# Designing a minibinder for a DUF1330 domain-containing protein

The target is a DUF1330 domain-containing protein from Pseudomonadota.

Target sequence: MVSAARIDAVPVCCIFDKGATSVNGPEVLVVVEVLEVRDQAAFDAYRAEARQQSSARGGMTLARESATFEGDAFGDLMVQRWPSEAIFRSWQESDEYRPLLERRRKAADLRLAVLPLS

Starting binder sequence: VRREADRLLDRQPTPEEAEEFAEGYTLRELFKIFVVVFRRYRAARTPEEKERARHNLVILVYAMEAMQ

The predicted pose of the binder on its target:
């Protein structure tokens, strides 16, 4: 029946139900820098599965390309748009993502930036 | 291409103006500009520089989306 938890308190963990999308905040841009890849096949498999999980939660990949600038390589960037930082972090902390995070860490080094779109 | 984009970004266009901006560039060109601005975002030393770079990244996102 209604075991509705009261929505109060910070960090509002009651709102971060896996099925809920009531988290407020501006849309964010997530920029993923690929610093090193140790196992390309494992990293490619990780990215495919991570895209499926992120898409199910409203993440949208906008661009992915190796950047060459003035004859130098920067490494790869991936650019994503998310409905909110809270939704993005909820995914990053989820039981669903946890096994992928372990596989990611073995396969590559990444660095993330989260910027509000507004 | 880079100089033209830098001139527009100095004007701080709205998202709607960014869609018109996209008509002058390929998606690859826009992404190259995005990488340059992101590097500046990372390197920014003042809140004003960081906010300018963030705003420009947002504009570039809107421009790249218009190319879809």
């Amino acid at each position: 029946m209604v075991s509705a938890a009261r929505i109060d308190a910070v960090p509002v963990c009651c709102i971060f139900d896996k099925g809920a999308t009531s988290v407020n905040g501006p849309e964010v841009l997530v920029v993923v820098e690929v610093l090193e890849v140790r196992d390309q096949a494992a990293f490619d498999a990780y990215r495919a599965e991570a895209r499926q999980q992120s898409s199910a939660r409203g993440g949208m990949t906008l661009a992915r390309e190796s950047a060459t600038f003035e004859g130098d390589a920067f490494g790869d960037l991936m650019v994503q748009r998310w409905p909110s930082e809270a939704i993005f972090r909820s995914w990053q902390e989820s039981d669903e993502y946890r096994p992928l995070l372990e596989r990611r860490r073995k396969a590559a080094d990444l660095r993330l930036a989260v910027l509000p779109l507004s | 291409v880079r100089r033209e984009a830098d001139r527009l970004l100095d004007r701080q266009p709205t998202p709607e103006e960014a869609e018109e901006f996209a008509e002058g560039y390929t998606l690859r060109e826009l992404f190259k500009i995005f990488v340059v601005v992101f590097r500046r975002y990372r390197a920014a030393r003042t809140p004003e520089e960081k906010e300018r770079a963030r705003h420009n990244l947002v504009i570039l996102v809107y421009a790249m989306e218009a190319m879809q």

None of these binders has been made or tested; all structures and binding effects are computed predictions.

## Design 1

Is there any binding penalty when the starting binder has alanine in place of Val58 and tyrosine in place of Val61?

Prediction: None; it's a bonus, and this design becomes the running best.

Both positions lie in the binder's fourth helix. Tyr61 keeps valine's contacts with the target's Leu29 and Leu62 and also reaches Val79 and Arg81. Ala58 still rests on the target's Leu117, now joined by binder Tyr62. The ring plausibly covers more hydrophobic surface, though the two changes cannot be credited separately.

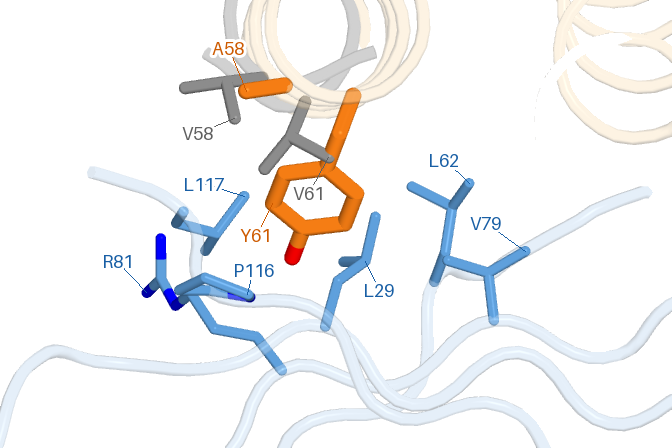
Tyrosine in place of Val61 and alanine in place of Val58, with old side chains gray, new ones orange, and target residues including Leu29, Val79, Arg81 and Leu117 blue. Dashes in these pictures mark polar contacts in a single prediction; the text counts only contacts that most of the models share.

## Design 2

Suppose the binder has glutamate in place of Arg11, aspartate in place of Thr14 and arginine in place of Lys32. Is that an upgrade for binding?

Prediction: No, more of a wash. The running best stays.

Positions 11 and 14, in the first helix and the following loop, make no lasting target contact. In the third helix, Arg32 forms a salt bridge with the target's Asp72, which lysine only grazes. Such a pairing may add little when water competes for both charges.

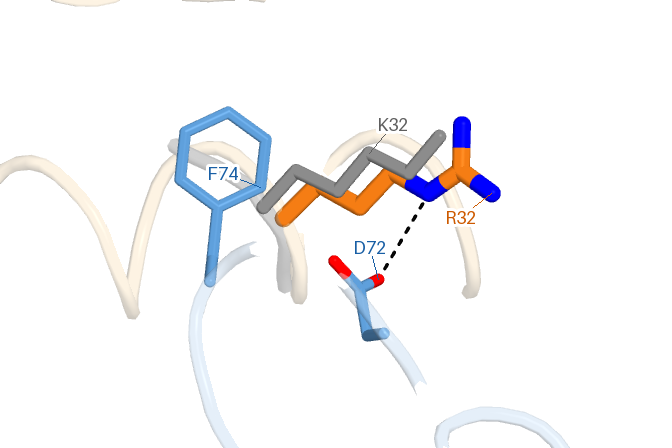
Arginine in place of Lys32, with target Asp72 and Phe74.

## Design 3

Do lysine in place of Arg28, glutamate in place of Met64 and methionine in place of Glu65 improve, impair or maintain binding?

Prediction: They likely impair it, so none is kept.

Binder Arg28, in the third helix, lies against the target's Phe69, a contact lysine loses. In the fourth helix, Glu64 still meets the target's Leu62 but brings a charge to that nonpolar side chain. Neutral Met65 gives up the salt bridge with the target's Arg81. Any of these could contribute.

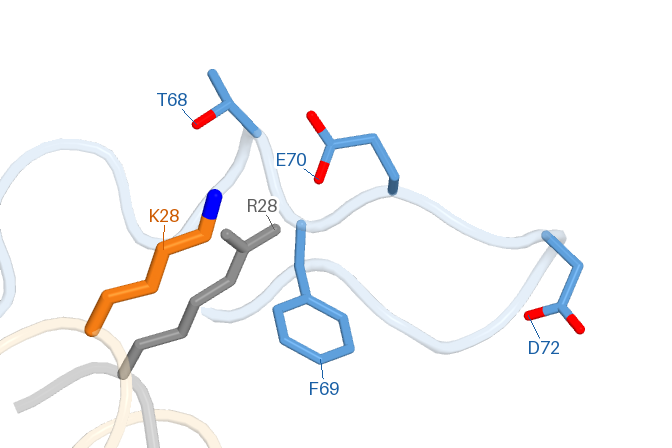
Lysine in place of Arg28, with target Phe69, Glu70 and Asp72.

## Design 4

Is it true that asparagine in place of Phe31, valine in place of Tyr41 and asparagine in place of Glu65 leave binding unaffected?

Prediction: No, binding drops sharply, and the running best stands.

No reliable bound structure emerges, so only the old contacts offer clues. In the binder's third helix, Phe31 lies on the target's Phe69 and Leu77, and Tyr41 on its Leu115. Smaller residues probably cover these surfaces poorly, while asparagine at 65 lacks the charge to pair with the target's Arg81.

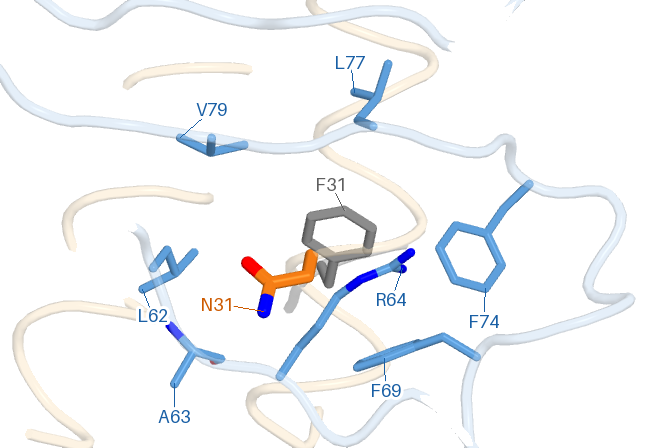
Asparagine in place of Phe31, overlaid on the running best's pose, with target Phe69, Phe74 and Leu77.

## Design 5

Does binding get worse or better with tyrosine in place of Phe31, glutamine in place of Phe38 and tryptophan in place of Leu57?

Prediction: Much worse, most likely. The changes are dropped.

The variant cannot be placed on the target with confidence. Binder Phe38, in the third helix, normally spans the target's Val31, Glu33, Leu77 and Ala113, a mostly nonpolar patch that seems ill suited to glutamine. Tyrosine adds a hydroxyl near the target's Leu77, and tryptophan may be too bulky where Leu57 meets the target's Leu115.

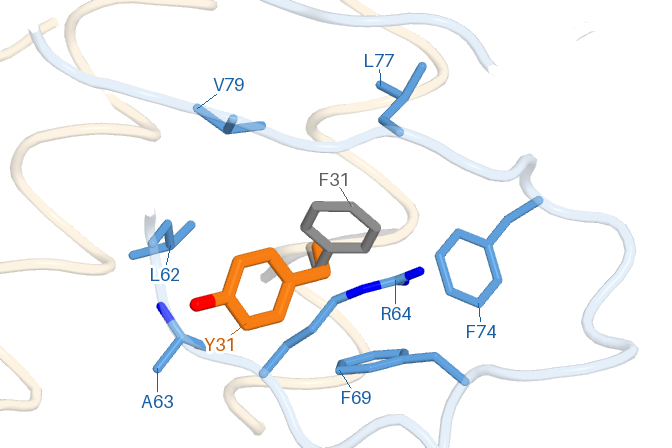
Tyrosine in place of Phe31, overlaid on the running best's pose, with target Phe69, Leu77 and Val79.

## Design 6

Is there any binding penalty from phenylalanine in place of Tyr61 and leucine in place of Tyr62?

Prediction: None, and no bonus either. The running best keeps both tyrosines.

Binder Phe61 retains the contacts with the target's Leu29, Leu62, Val79 and Arg81 and adds Met60, suggesting that the ring matters more than the hydroxyl. The new leucine next door loses the target's Leu117 and only brushes Arg81, so a small gain and loss might also cancel.

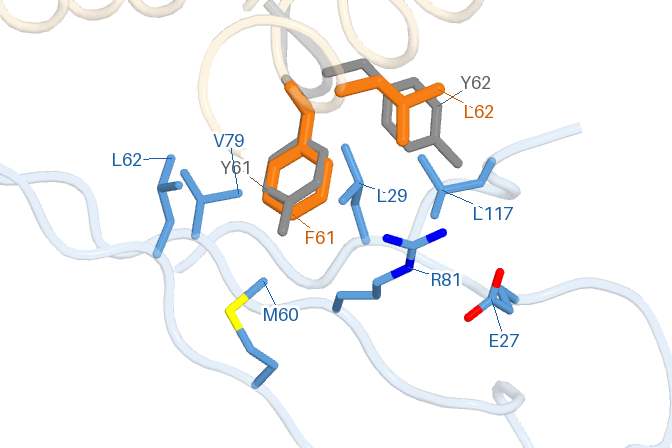
Phenylalanine in place of Tyr61 and leucine in place of Tyr62, with target Met60, Arg81 and Leu117.

## Design 7

Suppose the binder has alanine in place of Leu57 and serine in place of Tyr61. Is that an upgrade for binding?

Prediction: No, a downgrade, and it is set aside.

Both fourth-helix side chains shrink, and the binder shifts. Ala57 hardly reaches the target's Leu115. Ser61 still touches the target's Leu29 and hydrogen-bonds to Arg81, but loses Leu62 and Val79. The hydrogen bond apparently cannot repay the lost hydrophobic packing.

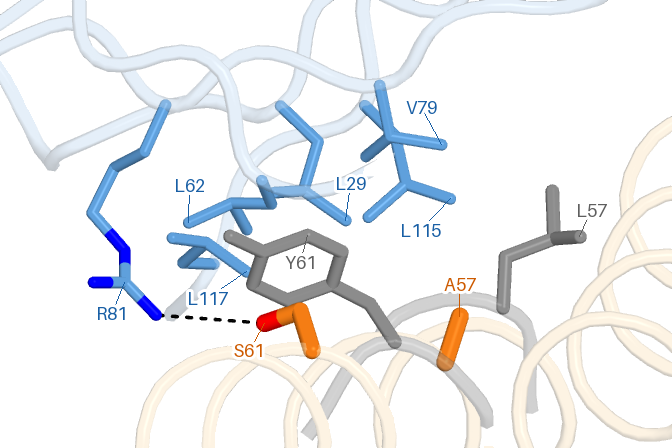
Serine in place of Tyr61 and alanine in place of Leu57, with target Leu29, Val79, Arg81 and Leu115.

## Design 8

Do glutamate in place of Pro15 and arginine in place of Lys32 improve, impair or maintain binding?

Prediction: They likely maintain it, leaving the running best as it is.

Position 15, in the binder's second helix, has no persistent target contact with either residue. The binder shifts, and Arg32 settles against the target's Phe69. Arginine's flat, charged tip can suit an aromatic ring, but no net benefit shows here.

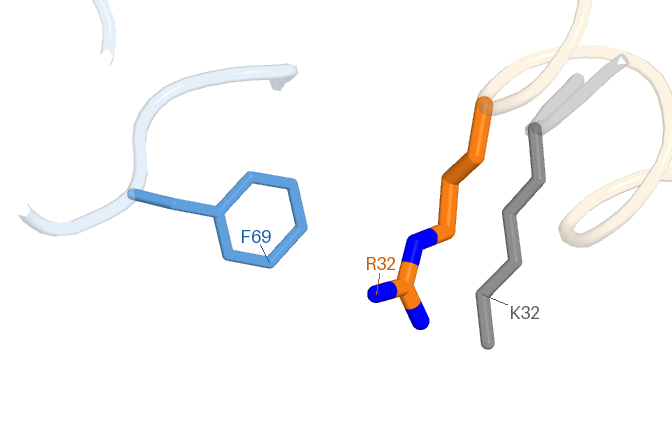
Arginine in place of Lys32, with the old binder overlaid on the new pose beside target Phe69.

## Design 9

Is it true that tyrosine in place of Arg28, isoleucine in place of Phe34 and phenylalanine in place of Glu65 leave binding unaffected?

Prediction: No, binding falls steeply. The running best remains.

No dependable pose is found. Binder Phe34, in the third helix, normally covers the target's Leu29, Val31, Leu77 and Val79, and isoleucine may be too short to do the same. The other changes alter the contact with the target's Phe69 and remove the charge that pairs with its Arg81.

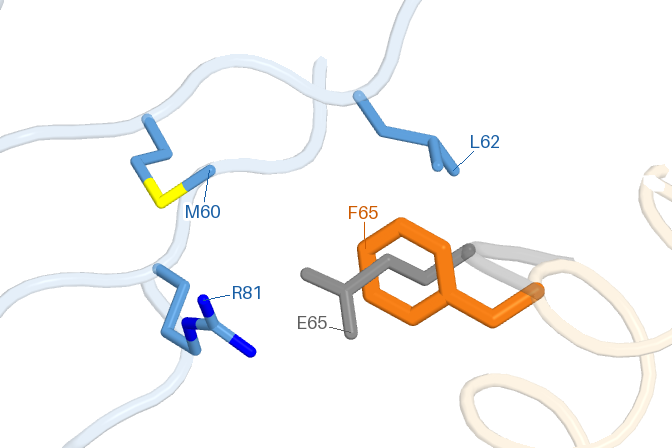
Phenylalanine in place of Glu65, overlaid on the running best's pose, with target Met60, Leu62 and Arg81.

## Design 10

Does binding get worse or better with arginine in place of Lys32 and isoleucine in place of Met64?

Prediction: Most likely neither, so the changes are not kept.

Binder Ile64 meets the target's Leu62 as methionine does, one hydrophobic side chain standing in for another. Arg32 finds no regular partner. The pose moves and binder Phe31 leaves the target's Phe69, with little apparent cost.

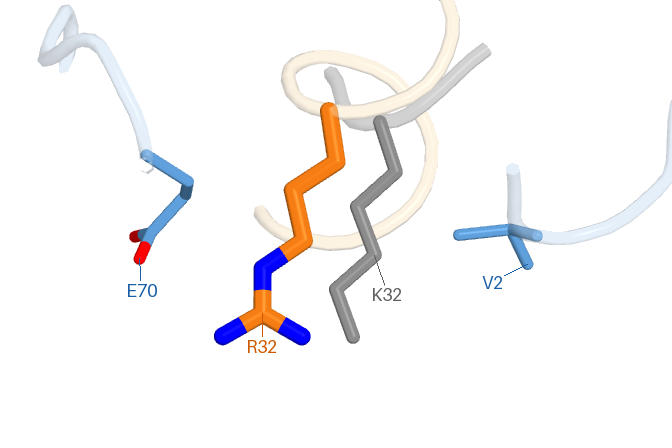
Arginine in place of Lys32, with the old binder overlaid on the new pose beside target Val2 and Glu70.

## Design 11

Is there any binding penalty from serine in place of Glu29 and arginine in place of Lys32?

Prediction: None, but no bonus either. The running best is unchanged.

Binder position 29 sits in the third helix but holds no target contact before or after. Binder Arg32 and Arg39 both come to rest on the target's Phe74. These additions on a target loop seem to count for little.

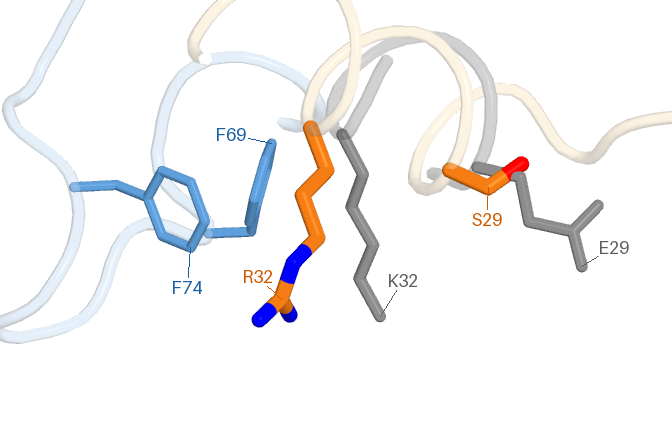
Arginine in place of Lys32 and serine in place of Glu29, with the old binder overlaid on the new pose beside target Phe69 and Phe74.

## Design 12

Suppose the binder has proline in place of Val1 and arginine in place of Lys32. Is that an upgrade for binding?

Prediction: No, it is about even, and the running best holds.

Neither residue at the binder's tip engages the target consistently. The pose shifts, Arg32 only skims the target's Phe69, and binder Phe38 loses the target's Leu77. Arg32's changing partners suggest a mobile side chain at the rim of the interface.

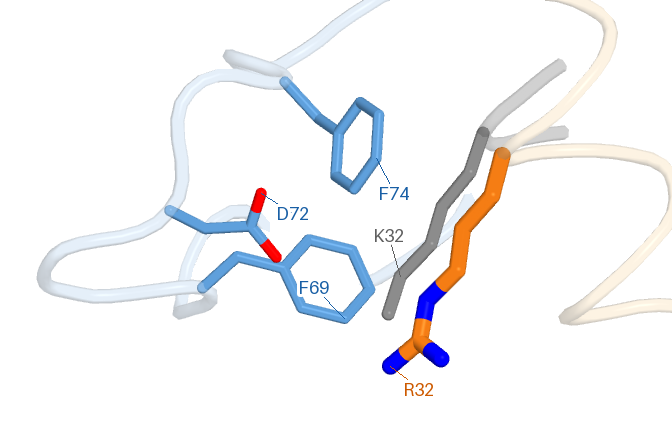
Arginine in place of Lys32, with target Phe69, Asp72 and Phe74.

## Design 13

Do isoleucine in place of Phe38 and leucine in place of Ala58 improve, impair or maintain binding?

Prediction: They likely impair it severely, and both are discarded.

Binder Ile38 keeps the target's Val31 and Ala113 but loses Glu33 and Leu77. Leu58 still touches the target's Leu117, with more bulk. The binder shifts, separating its Phe34 from the target's Leu29 and its Tyr61 from the target's Val79. Too little side chain at 38, too much at 58, or both may unseat it.

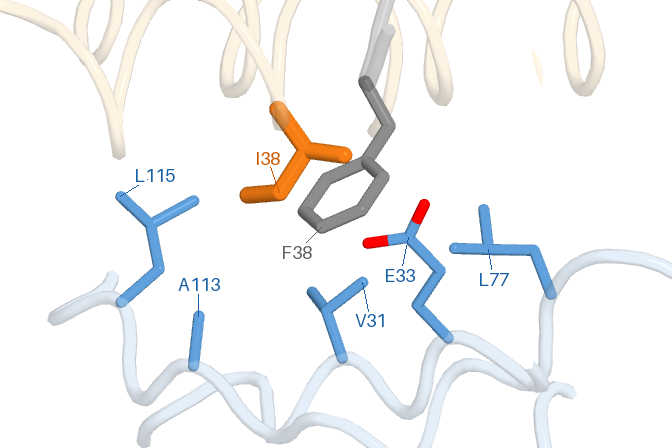
Isoleucine in place of Phe38, with target Val31, Glu33, Leu77 and Ala113.

## Design 14

Is it true that methionine in place of Phe34 and glutamine in place of Arg54 leave binding unaffected?

Prediction: No, binding drops a long way. Neither change is kept.

Binder Met34 touches only the target's Val79, losing Leu29, Val31 and Leu77. In the fourth helix, Arg54 lies along the target's Leu115 and Pro116 and hydrogen-bonds to the Pro116 backbone, whereas shorter glutamine scarcely reaches them. Two anchors appear to loosen together.

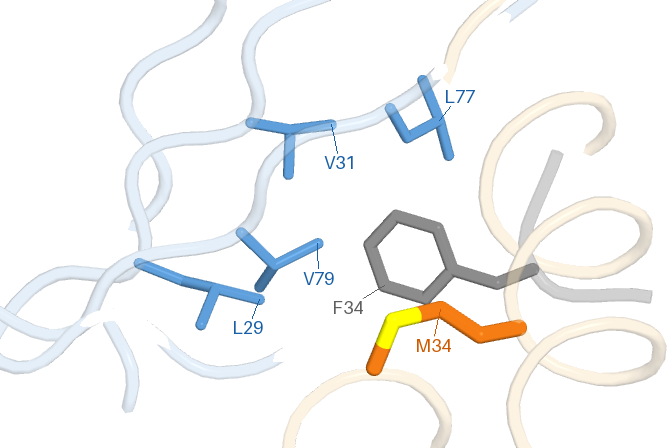
Methionine in place of Phe34, with target Leu29, Val31, Leu77 and Val79.

## Design 15

Does binding get worse or better with tyrosine in place of Arg28 and aspartate in place of Tyr41?

Prediction: Far worse, most likely, so the running best stays.

The modelled placement is too uncertain to show new contacts. Aspartate puts a short, charged side chain where the binder's ring covers the target's Leu115, which is probably costly. Tyrosine may also fit poorly where Arg28 meets the target's Phe69.

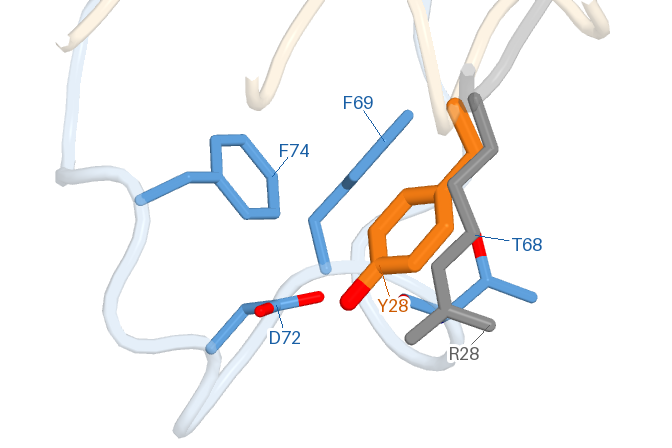
Tyrosine in place of Arg28, overlaid on the running best's pose, with target Phe69, Asp72 and Phe74.

## Design 16

Is there any binding penalty from arginine in place of Lys32, valine in place of Asn56 and glutamine in place of Met67?

Prediction: None; it's a bonus. All three carry forward in the new running best.

Binder Arg32 forms a salt bridge with the target's Glu70. Binder Phe31 trades the target's Phe69 for its Glu65 and Ala67, while binder Val36 picks up Phe69. Positions 56 and 67 make no sustained target contact. Since Arg32 brings no clear gain in earlier designs, the other changes may help indirectly; the contacts do not settle the cause.

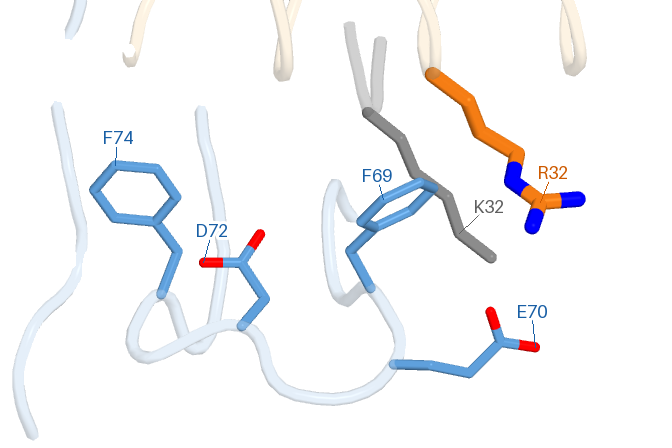
Arginine in place of Lys32, with target Phe69, Glu70, Asp72 and Phe74.

## Design 17

Suppose the binder has methionine in place of Val35, aspartate in place of Phe38 and valine in place of Glu65. Is that an upgrade for binding?

Prediction: No, a major downgrade. The new running best stands.

No trustworthy complex results. Aspartate at 38 would bring a negative charge to a mostly hydrophobic patch, beside the target's like-charged Glu33. Methionine may crowd the target's Phe74 and Leu77, where binder Val35 sits, and valine at 65 cannot form the salt bridge with the target's Arg81.

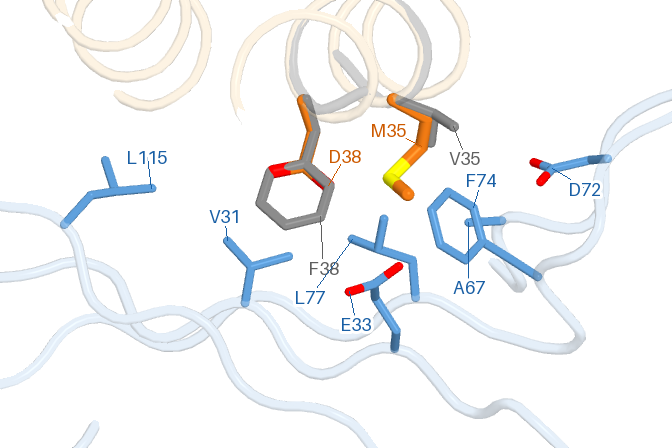
Aspartate in place of Phe38 and methionine in place of Val35, overlaid on the running best's pose, with target Val31, Glu33, Phe74 and Leu77.

## Design 18

Do methionine in place of Phe34 and glutamate in place of Tyr41 improve, impair or maintain binding?

Prediction: They likely impair it greatly, and are not kept.

The binder finds no well-defined position. It loses one ring from the target's Leu29, Val31 and Val79 and another from its Leu115. Flexible methionine and charged glutamate probably cannot replace that broad nonpolar cover.

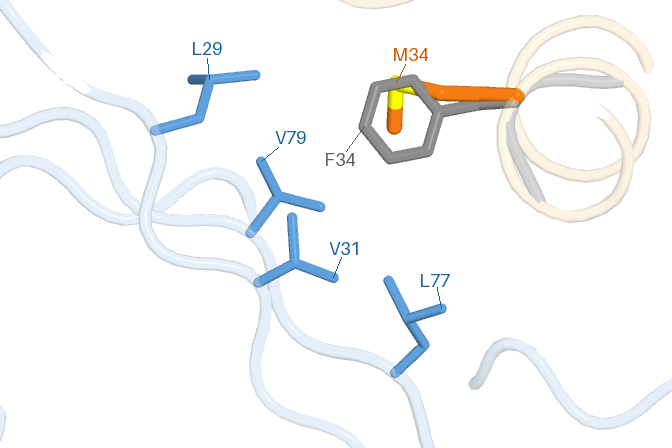
Methionine in place of Phe34, overlaid on the running best's pose, with target Leu29, Val31, Leu77 and Val79.

## The overall best

Design 16 is the overall best, with predicted binding far better than the start and a confidently modelled interface. It carries Ala58 and Tyr61 from Design 1, plus Arg32, Val56 and Gln67.

Final binder sequence: VRREADRLLDRQPTPEEAEEFAEGYTLRELFRIFVVVFRRYRAARTPEEKERARHVLAILYYAMEAQQ

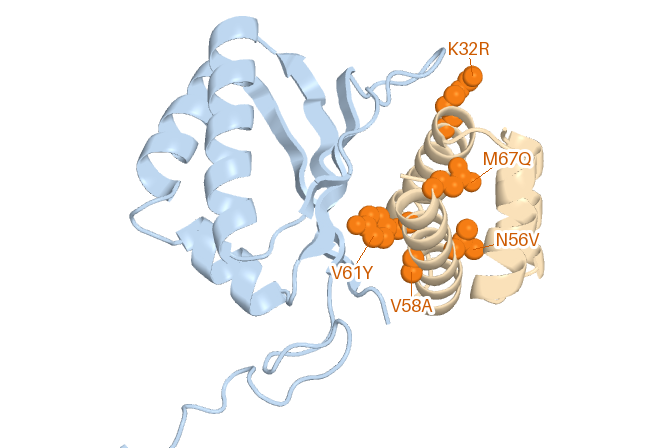
The final complex, with the target pale blue, the binder pale orange and side chains that differ from the start as orange spheres.

## What this target wants from a binder

The predictions favor aromatic side chains over the target's hydrophobic strands: binder Phe31 on Leu77, Phe34 on Leu29, Val31 and Val79, Phe38 on Val31, Leu77 and Ala113, and Tyr41 on Leu115. Every design replacing one of these fares far worse, though always alongside other changes. At binder position 61, either tyrosine or phenylalanine suits the target's Leu29, Leu62, Val79 and Arg81.

Around these rings, the predictions favor nonpolar residues of modest size: binder Val35, Leu57, Ala58, and methionine or isoleucine at 64. They also favor keeping binder Arg54 against the target's backbone at Pro116 and Leu117, along with the salt bridges from binder Glu65 to target Arg81 and binder Arg28 to target Glu65. Binder Arg42 pairs with target Glu33 but is never varied, and Arg32 is tolerated without being a dependable gain.

The predictions argue against shrinking the rings, putting charged or small polar residues on the hydrophobic strands, or removing the charge at binder position 65, and they suggest caution about extra bulk at 57 and 58.